# A minibinder against an Acidilobus PAD1/JAB1 protein

A lone phenylalanine, set in a strand among valines, a leucine and a proline, is the only aromatic residue in the site considered here. It belongs to a putative metal-dependent protease of the PAD1/JAB1 superfamily from Acidilobus.

The target sequence: MKACEPLRLSRSLLEALSREASASGHEVVGFLLGVGCRALVVFPMENVASSSVEFLANPLDVVAAHNLAEALGLELIALYHSHPFGPAAPSSKDVEGMKWWPMTWLIVSAQGARAWRLAEGKAVEVPIELVA

The starting binder, a 71-residue miniprotein: FFFDDDDEEIIRLLRKIFKYLSGSEKFSKRKFLSLLSRARSFIARRRNRFYRRFFFKLLSSISPEIKELLK

Every structure and verdict here comes from computation, and no affinity has been measured. Mutations are always in the binder, and each mutant is compared with the parent sequence, the best design up to that point. The starting binder has no reliably modelled position on the target.

## The binder's N-terminal loop and helices 1 and 3

As long as F3R+S22V+F54Q is included, the binder is predicted to underperform the parent sequence. Phenylalanines in the loop and helix 3 become polar, while a serine in helix 1 becomes nonpolar. Neither design docks convincingly, so contacts cannot explain the decline, and the mutant is discarded.

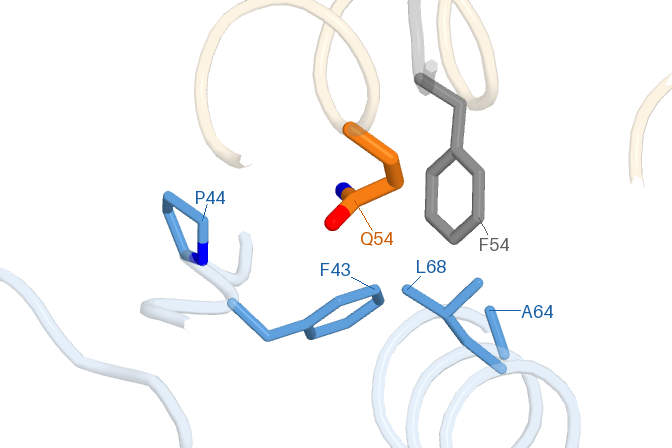
F54Q with target Phe43, Pro44, Ala64 and Leu68; close-ups show the old side chain in gray, the new one in orange and target residues in blue. Throughout, dashed lines are the polar contacts of just the one model drawn; only those that persist from model to model count as bonds in the text.

In the I17L mutant, predicted binding is weaker than in the parent sequence. The mutation only moves the branch point of a hydrophobic side chain in helix 1. With the binder's placement still uncertain, no structural reason can be given, and Ile17 stays.

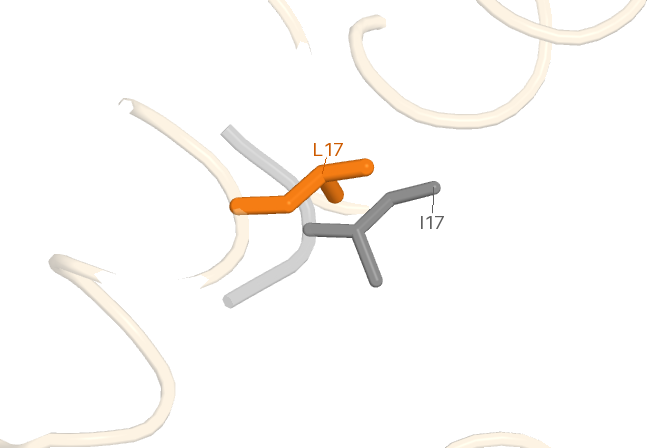
I17L, with no target residue near enough to be drawn.

The sequence containing F1V+S22E+I62V is modelled to bind more loosely. It shrinks hydrophobic side chains in the loop and helix 3 and adds a charge to helix 1. Again there is no dependable complex to interpret, and the parent sequence is retained.

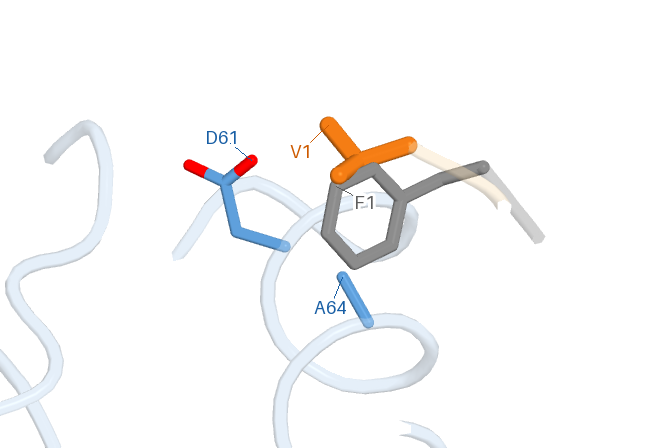
F1V near target Asp61 and Ala64, with the old binder laid onto the new pose.

If F54Y is engineered into this binder, the target is expected to find it a far tighter partner. A well-defined complex appears, in which Tyr54 of binder helix 3 lies against target Phe43, Asp61, Ala64 and Leu68 and hydrogen-bonds to Asp61. Tyrosine differs from phenylalanine only by a hydroxyl. That group plausibly fixes the orientation of a ring that could otherwise settle on a nonpolar surface in many ways. The mutant becomes the parent sequence.

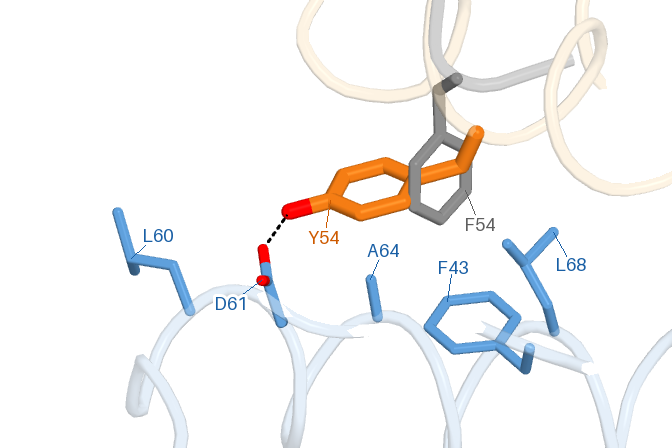
F54Y with target Phe43, Leu60, Asp61, Ala64 and Leu68.

Binding-wise, the F1M mutant is predicted to be improved. In the binder's loop, Phe1 rests on target Leu60, whereas Met1 only grazes target Asn67. The contacts do not account for the gain, although a flexible side chain may be easier to accommodate here than a rigid ring. Met1 is carried forward.

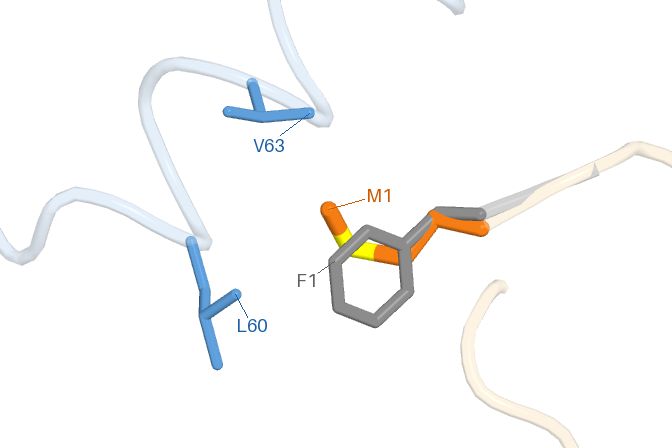
F1M with target Leu60 and Val63.

## The target's strands and neighboring helices

Think of I62L+P64F+E65Y as roughly neutral for predicted binding. In helix 3, Leu62 keeps the contact of Ile62 with target Val41. Phe64 leans on target Ala16 and Arg19, which Pro64 only brushes. Tyr65, however, gives up the hydrogen bonds of Glu65 to target Ser10 and Ser12, and its packing on Leu13, for a glancing contact with Leu40. Binder Phe18 also replaces Ser22 against that leucine. Gains and losses may cancel, and the parent sequence stands.

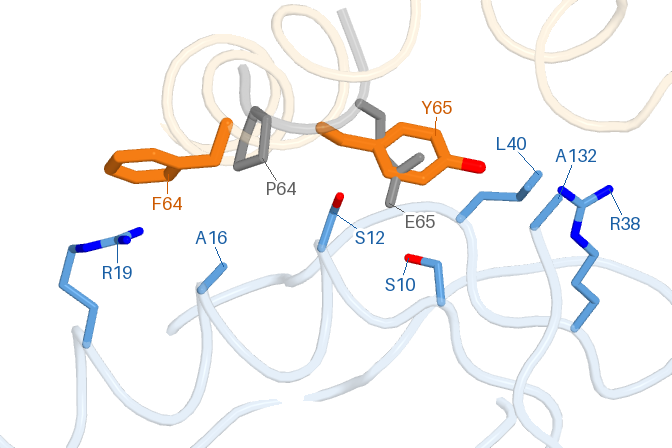
E65Y and P64F with target Ser10, Ser12, Ala16, Arg19, Arg38, Leu40 and Ala132.

With F50A+Y51F+Y54G+P64V included, the binder is computed to fall far short of the parent sequence. No credible docking remains. In the parent, binder Phe50 and Tyr51 both cover target Ala64, and Tyr51 also packs on Leu68 and hydrogen-bonds to Asn67. The mutant removes the Phe50 ring, the Tyr51 hydroxyl and the whole Tyr54 side chain. Losing Tyr54 is a likely cause, but the four mutations cannot be separated, and none is kept.

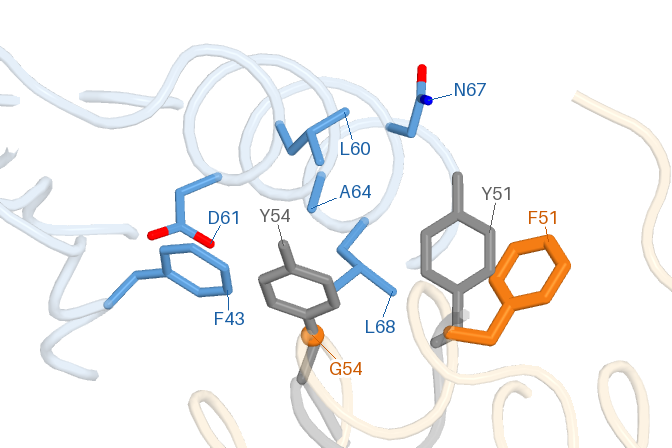
Y54G and Y51F with target Phe43, Leu60, Asp61, Ala64, Asn67 and Leu68.

In the S22T mutant, the modelled association is weaker than in the parent sequence. Ser22 of binder helix 1 sits against target Leu40, while Thr22, larger by a methyl group, meets Val35 instead. Binder Glu65 also gains a salt bridge to target Arg38. These shifts offer no clear reason for the decline, and the mutant is set aside.

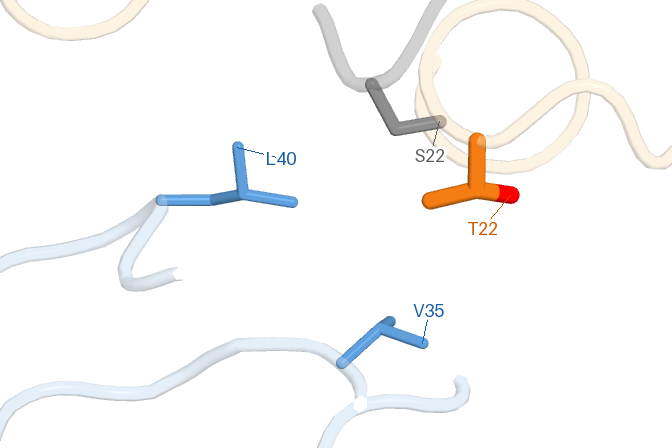
S22T with target Val35 and Leu40.

The sequence containing F18L+K57N+P64I+E65N is predicted to bind more tightly. Binder Leu18 preserves the packing of Phe18 on target Leu72 and Leu74, and Asn57 skims target Pro44, where Lys57 skims both Pro44 and Asp61. Ile64 settles against target Ser12 and Ala16 more fully than proline does. Asn65 retains the hydrogen bond to target Ser10 and the contact with Leu13, and adds a hydrogen bond to the Leu40 backbone. Binder Glu68 takes over the bond to target Ser12, and binder Ser61 meets target Val41.

A short amide seems well suited to linking a serine hydroxyl with a strand's backbone, though no single mutation can be credited. All four enter the parent sequence.

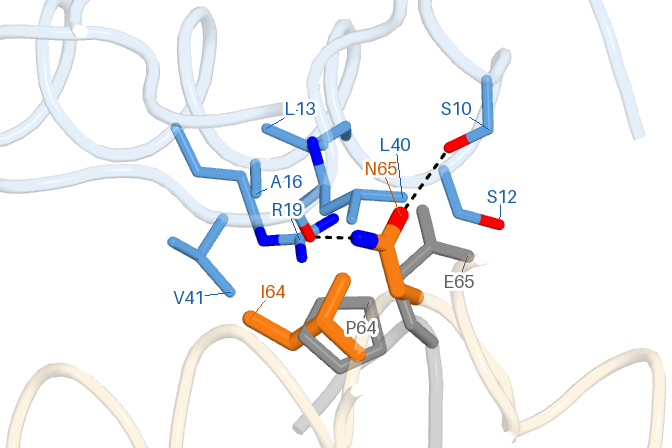
E65N and P64I with target Ser10, Ser12, Leu13, Ala16, Arg19, Leu40 and Val41.

## Binder helix 3 and the target helix bearing Leu68

If F56A is built into the binder, the target is expected to find it an essentially unchanged partner. Neither the ring nor the methyl that replaces it makes lasting contact with the target, which probably explains the indifference. The parent sequence keeps Phe56.

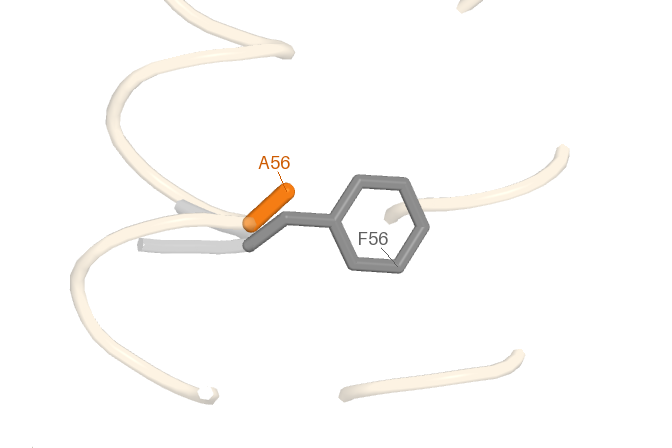
F56A, with no target residue within drawing range.

In terms of predicted binding, the Y51H mutant is severely impaired. Binder Tyr51 packs on target Ala64 and Leu68 and hydrogen-bonds to Asn67, but His51 holds no steady contact. Neighboring Phe50 also leaves target Leu60 and Ala64. Histidine's polar ring may be unwelcome beside this largely nonpolar surface, so the lost contacts need not be the whole cause. The mutation is rejected.

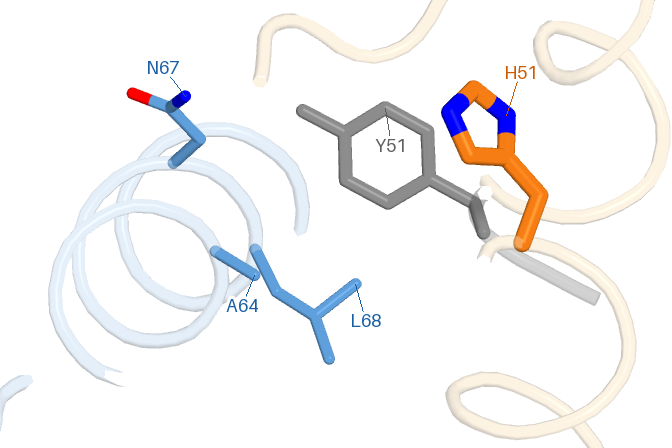
Y51H with target Ala64, Asn67 and Leu68.

Think of Y54V as a major downgrade to computed binding. Binder Val54 still touches target Phe43 and Ala64, but it loses Leu68 and cannot hydrogen-bond to Asp61. The disturbance spreads: binder Leu14, Leu18 and Tyr51 lose target Leu72, Leu74 and Ala64, respectively. New contacts from binder Met1, Phe50 and Leu58 do not compensate. The site appears to need tyrosine's reach and hydroxyl as well as hydrophobicity, and Tyr54 remains.

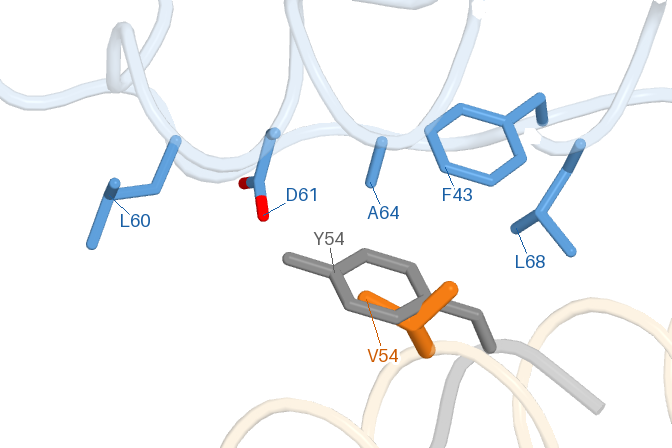
Y54V with target Phe43, Leu60, Asp61, Ala64 and Leu68.

## The binder's loop and the surface around target Ala71

As long as M1Q is present, the binder is expected to perform far worse than the parent sequence. The light touch of Met1 on target Asn67 disappears. Binder Phe50 and Tyr51 both leave target Ala64, and Tyr51 loses its hydrogen bond to Asn67, although binder Phe2 and Leu58 gain contacts. Glutamine is about as long as methionine but polar, so a flexible nonpolar residue here may help seat the neighboring side chains. Met1 is retained.

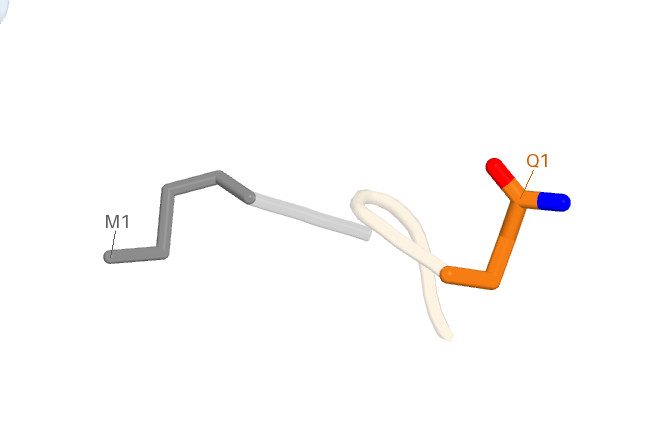
M1Q, with the old binder laid onto the new pose and no target residue close enough to draw.

In the F3Y+L21W+F55A mutant, predicted binding is much weaker than in the parent sequence. The model can no longer place the binder with confidence. In the parent, binder Phe3 covers target Asn67, Leu68 and Ala71, Leu21 rests on target Leu40, and Phe55 rests on target Leu68. An added hydroxyl, a bulky indole or the cavity left by alanine could each spoil this fit, and all three mutations are dropped.

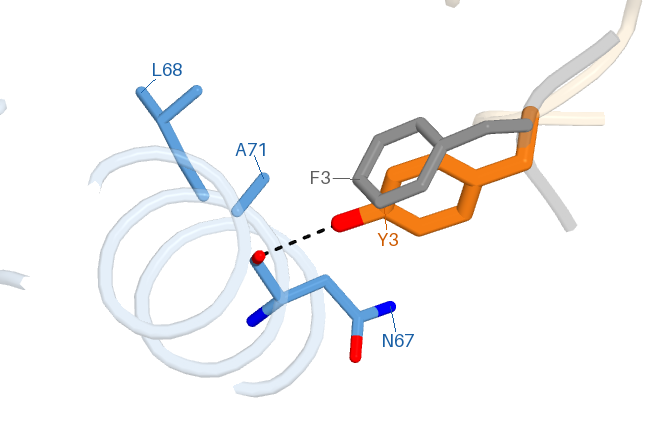
F3Y with target Asn67, Leu68 and Ala71.

The sequence containing F3Q is computed to bind far more loosely. Binder Gln3 keeps none of the ring's contacts with target Asn67, Leu68 and Ala71. Binder Met1 and Phe2 take up part of that surface, but Phe50 and Tyr51 lose their hold on target Ala64. A flat nonpolar ring probably covers this helix face in a way that a flexible amide cannot, and Phe3 stays.

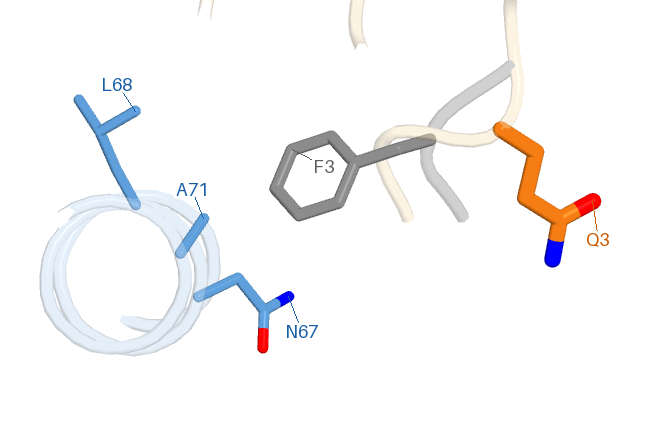
F3Q with target Asn67, Leu68 and Ala71.

## The surface between target Phe43 and Leu72

If F3M+Y54N+E68D is introduced, the target is predicted to find the binder a much looser partner. Binder Met3 only just reaches target Ala71, and Asn54 keeps Phe43 but forfeits the hydrogen bond to Asp61. Binder Asp68, a methylene shorter than glutamate, brushes target Ser12 without bonding to it. Binder Tyr51 loses its contacts too, while Ile11 and Phe50 gain target Leu72 and Asp61, respectively. Each replacement is smaller than the original, suggesting a shared loss of coverage, and the mutant is abandoned.

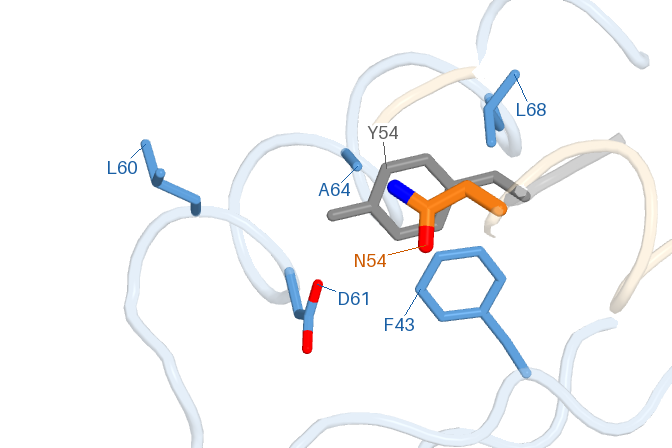
Y54N with target Phe43, Leu60, Asp61, Ala64 and Leu68.

Binding-wise, the S22T+Y51M+L58I mutant is modelled as improved. Binder Ile58 packs against target Val41, Phe43, Leu68 and Leu72, which Leu58 merely skims. Thr22 lightly touches target Val35 and Leu40, in place of Arg38 and Leu40 for serine, and the backbone of binder Leu21 gains a hydrogen bond to Arg38. Met51 has no steady contact, binder Phe50 leaves target Leu60 and Ala64, and binder Ile64 leaves Ala16. Binder Met1, however, now lies on target Ala64 and Asn67.

The contacts of Tyr51 are thus dispensable in this setting. Isoleucine's fit in the hydrophobic patch is a plausible source of the gain, especially as S22T alone is unfavorable in an earlier parent, but it is not tested separately. All three mutations are adopted.

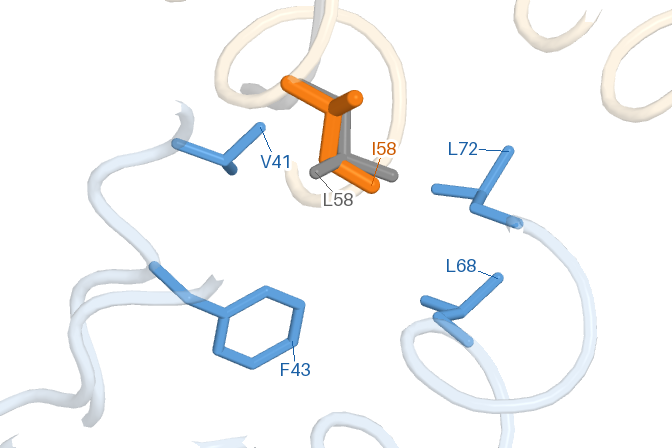
L58I with target Val41, Phe43, Leu68 and Leu72.

## The complete interface

This last mutant is the best design overall, with a confidently modelled interface and far better predicted binding than the start. It carries F1M+F18L+S22T+Y51M+F54Y+K57N+L58I+P64I+E65N.

Its sequence: MFFDDDDEEIIRLLRKILKYLTGSEKFSKRKFLSLLSRARSFIARRRNRFMRRYFFNILSSISINIKELLK

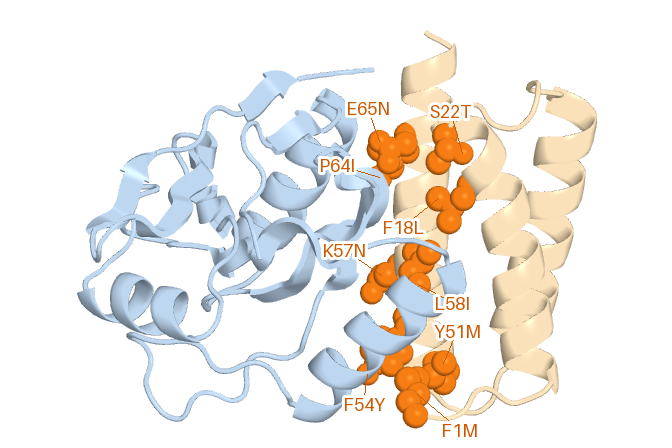
The final complex, with the target in pale blue, the binder in pale orange and side chains that differ from the start as orange spheres.

The predictions favor a binder that covers the nonpolar surface around target Phe43 and Leu68 and makes hydrogen bonds at its edges. The clearest preference is tyrosine at binder position 54, with its ring on that surface and its hydroxyl available to target Asp61. In the loop, they favor phenylalanine at position 3 and methionine at position 1.

Other features have support only in combination or from the modelled contacts. Binder Ile58 and Phe55 cover target Leu68, Leu14 and Leu18 meet target Leu72, and Leu21 meets target Leu40. At the polar edge, binder Ile64 packs beside target Ser12, Asn65 links target Ser10 to the Leu40 backbone, and Glu68 is long enough to bond to Ser12. Binder position 56 appears to need no large side chain.

The predictions argue against glutamine at binder positions 1 and 3, histidine at 51, and any residue at 54 that gives up tyrosine's ring or hydroxyl.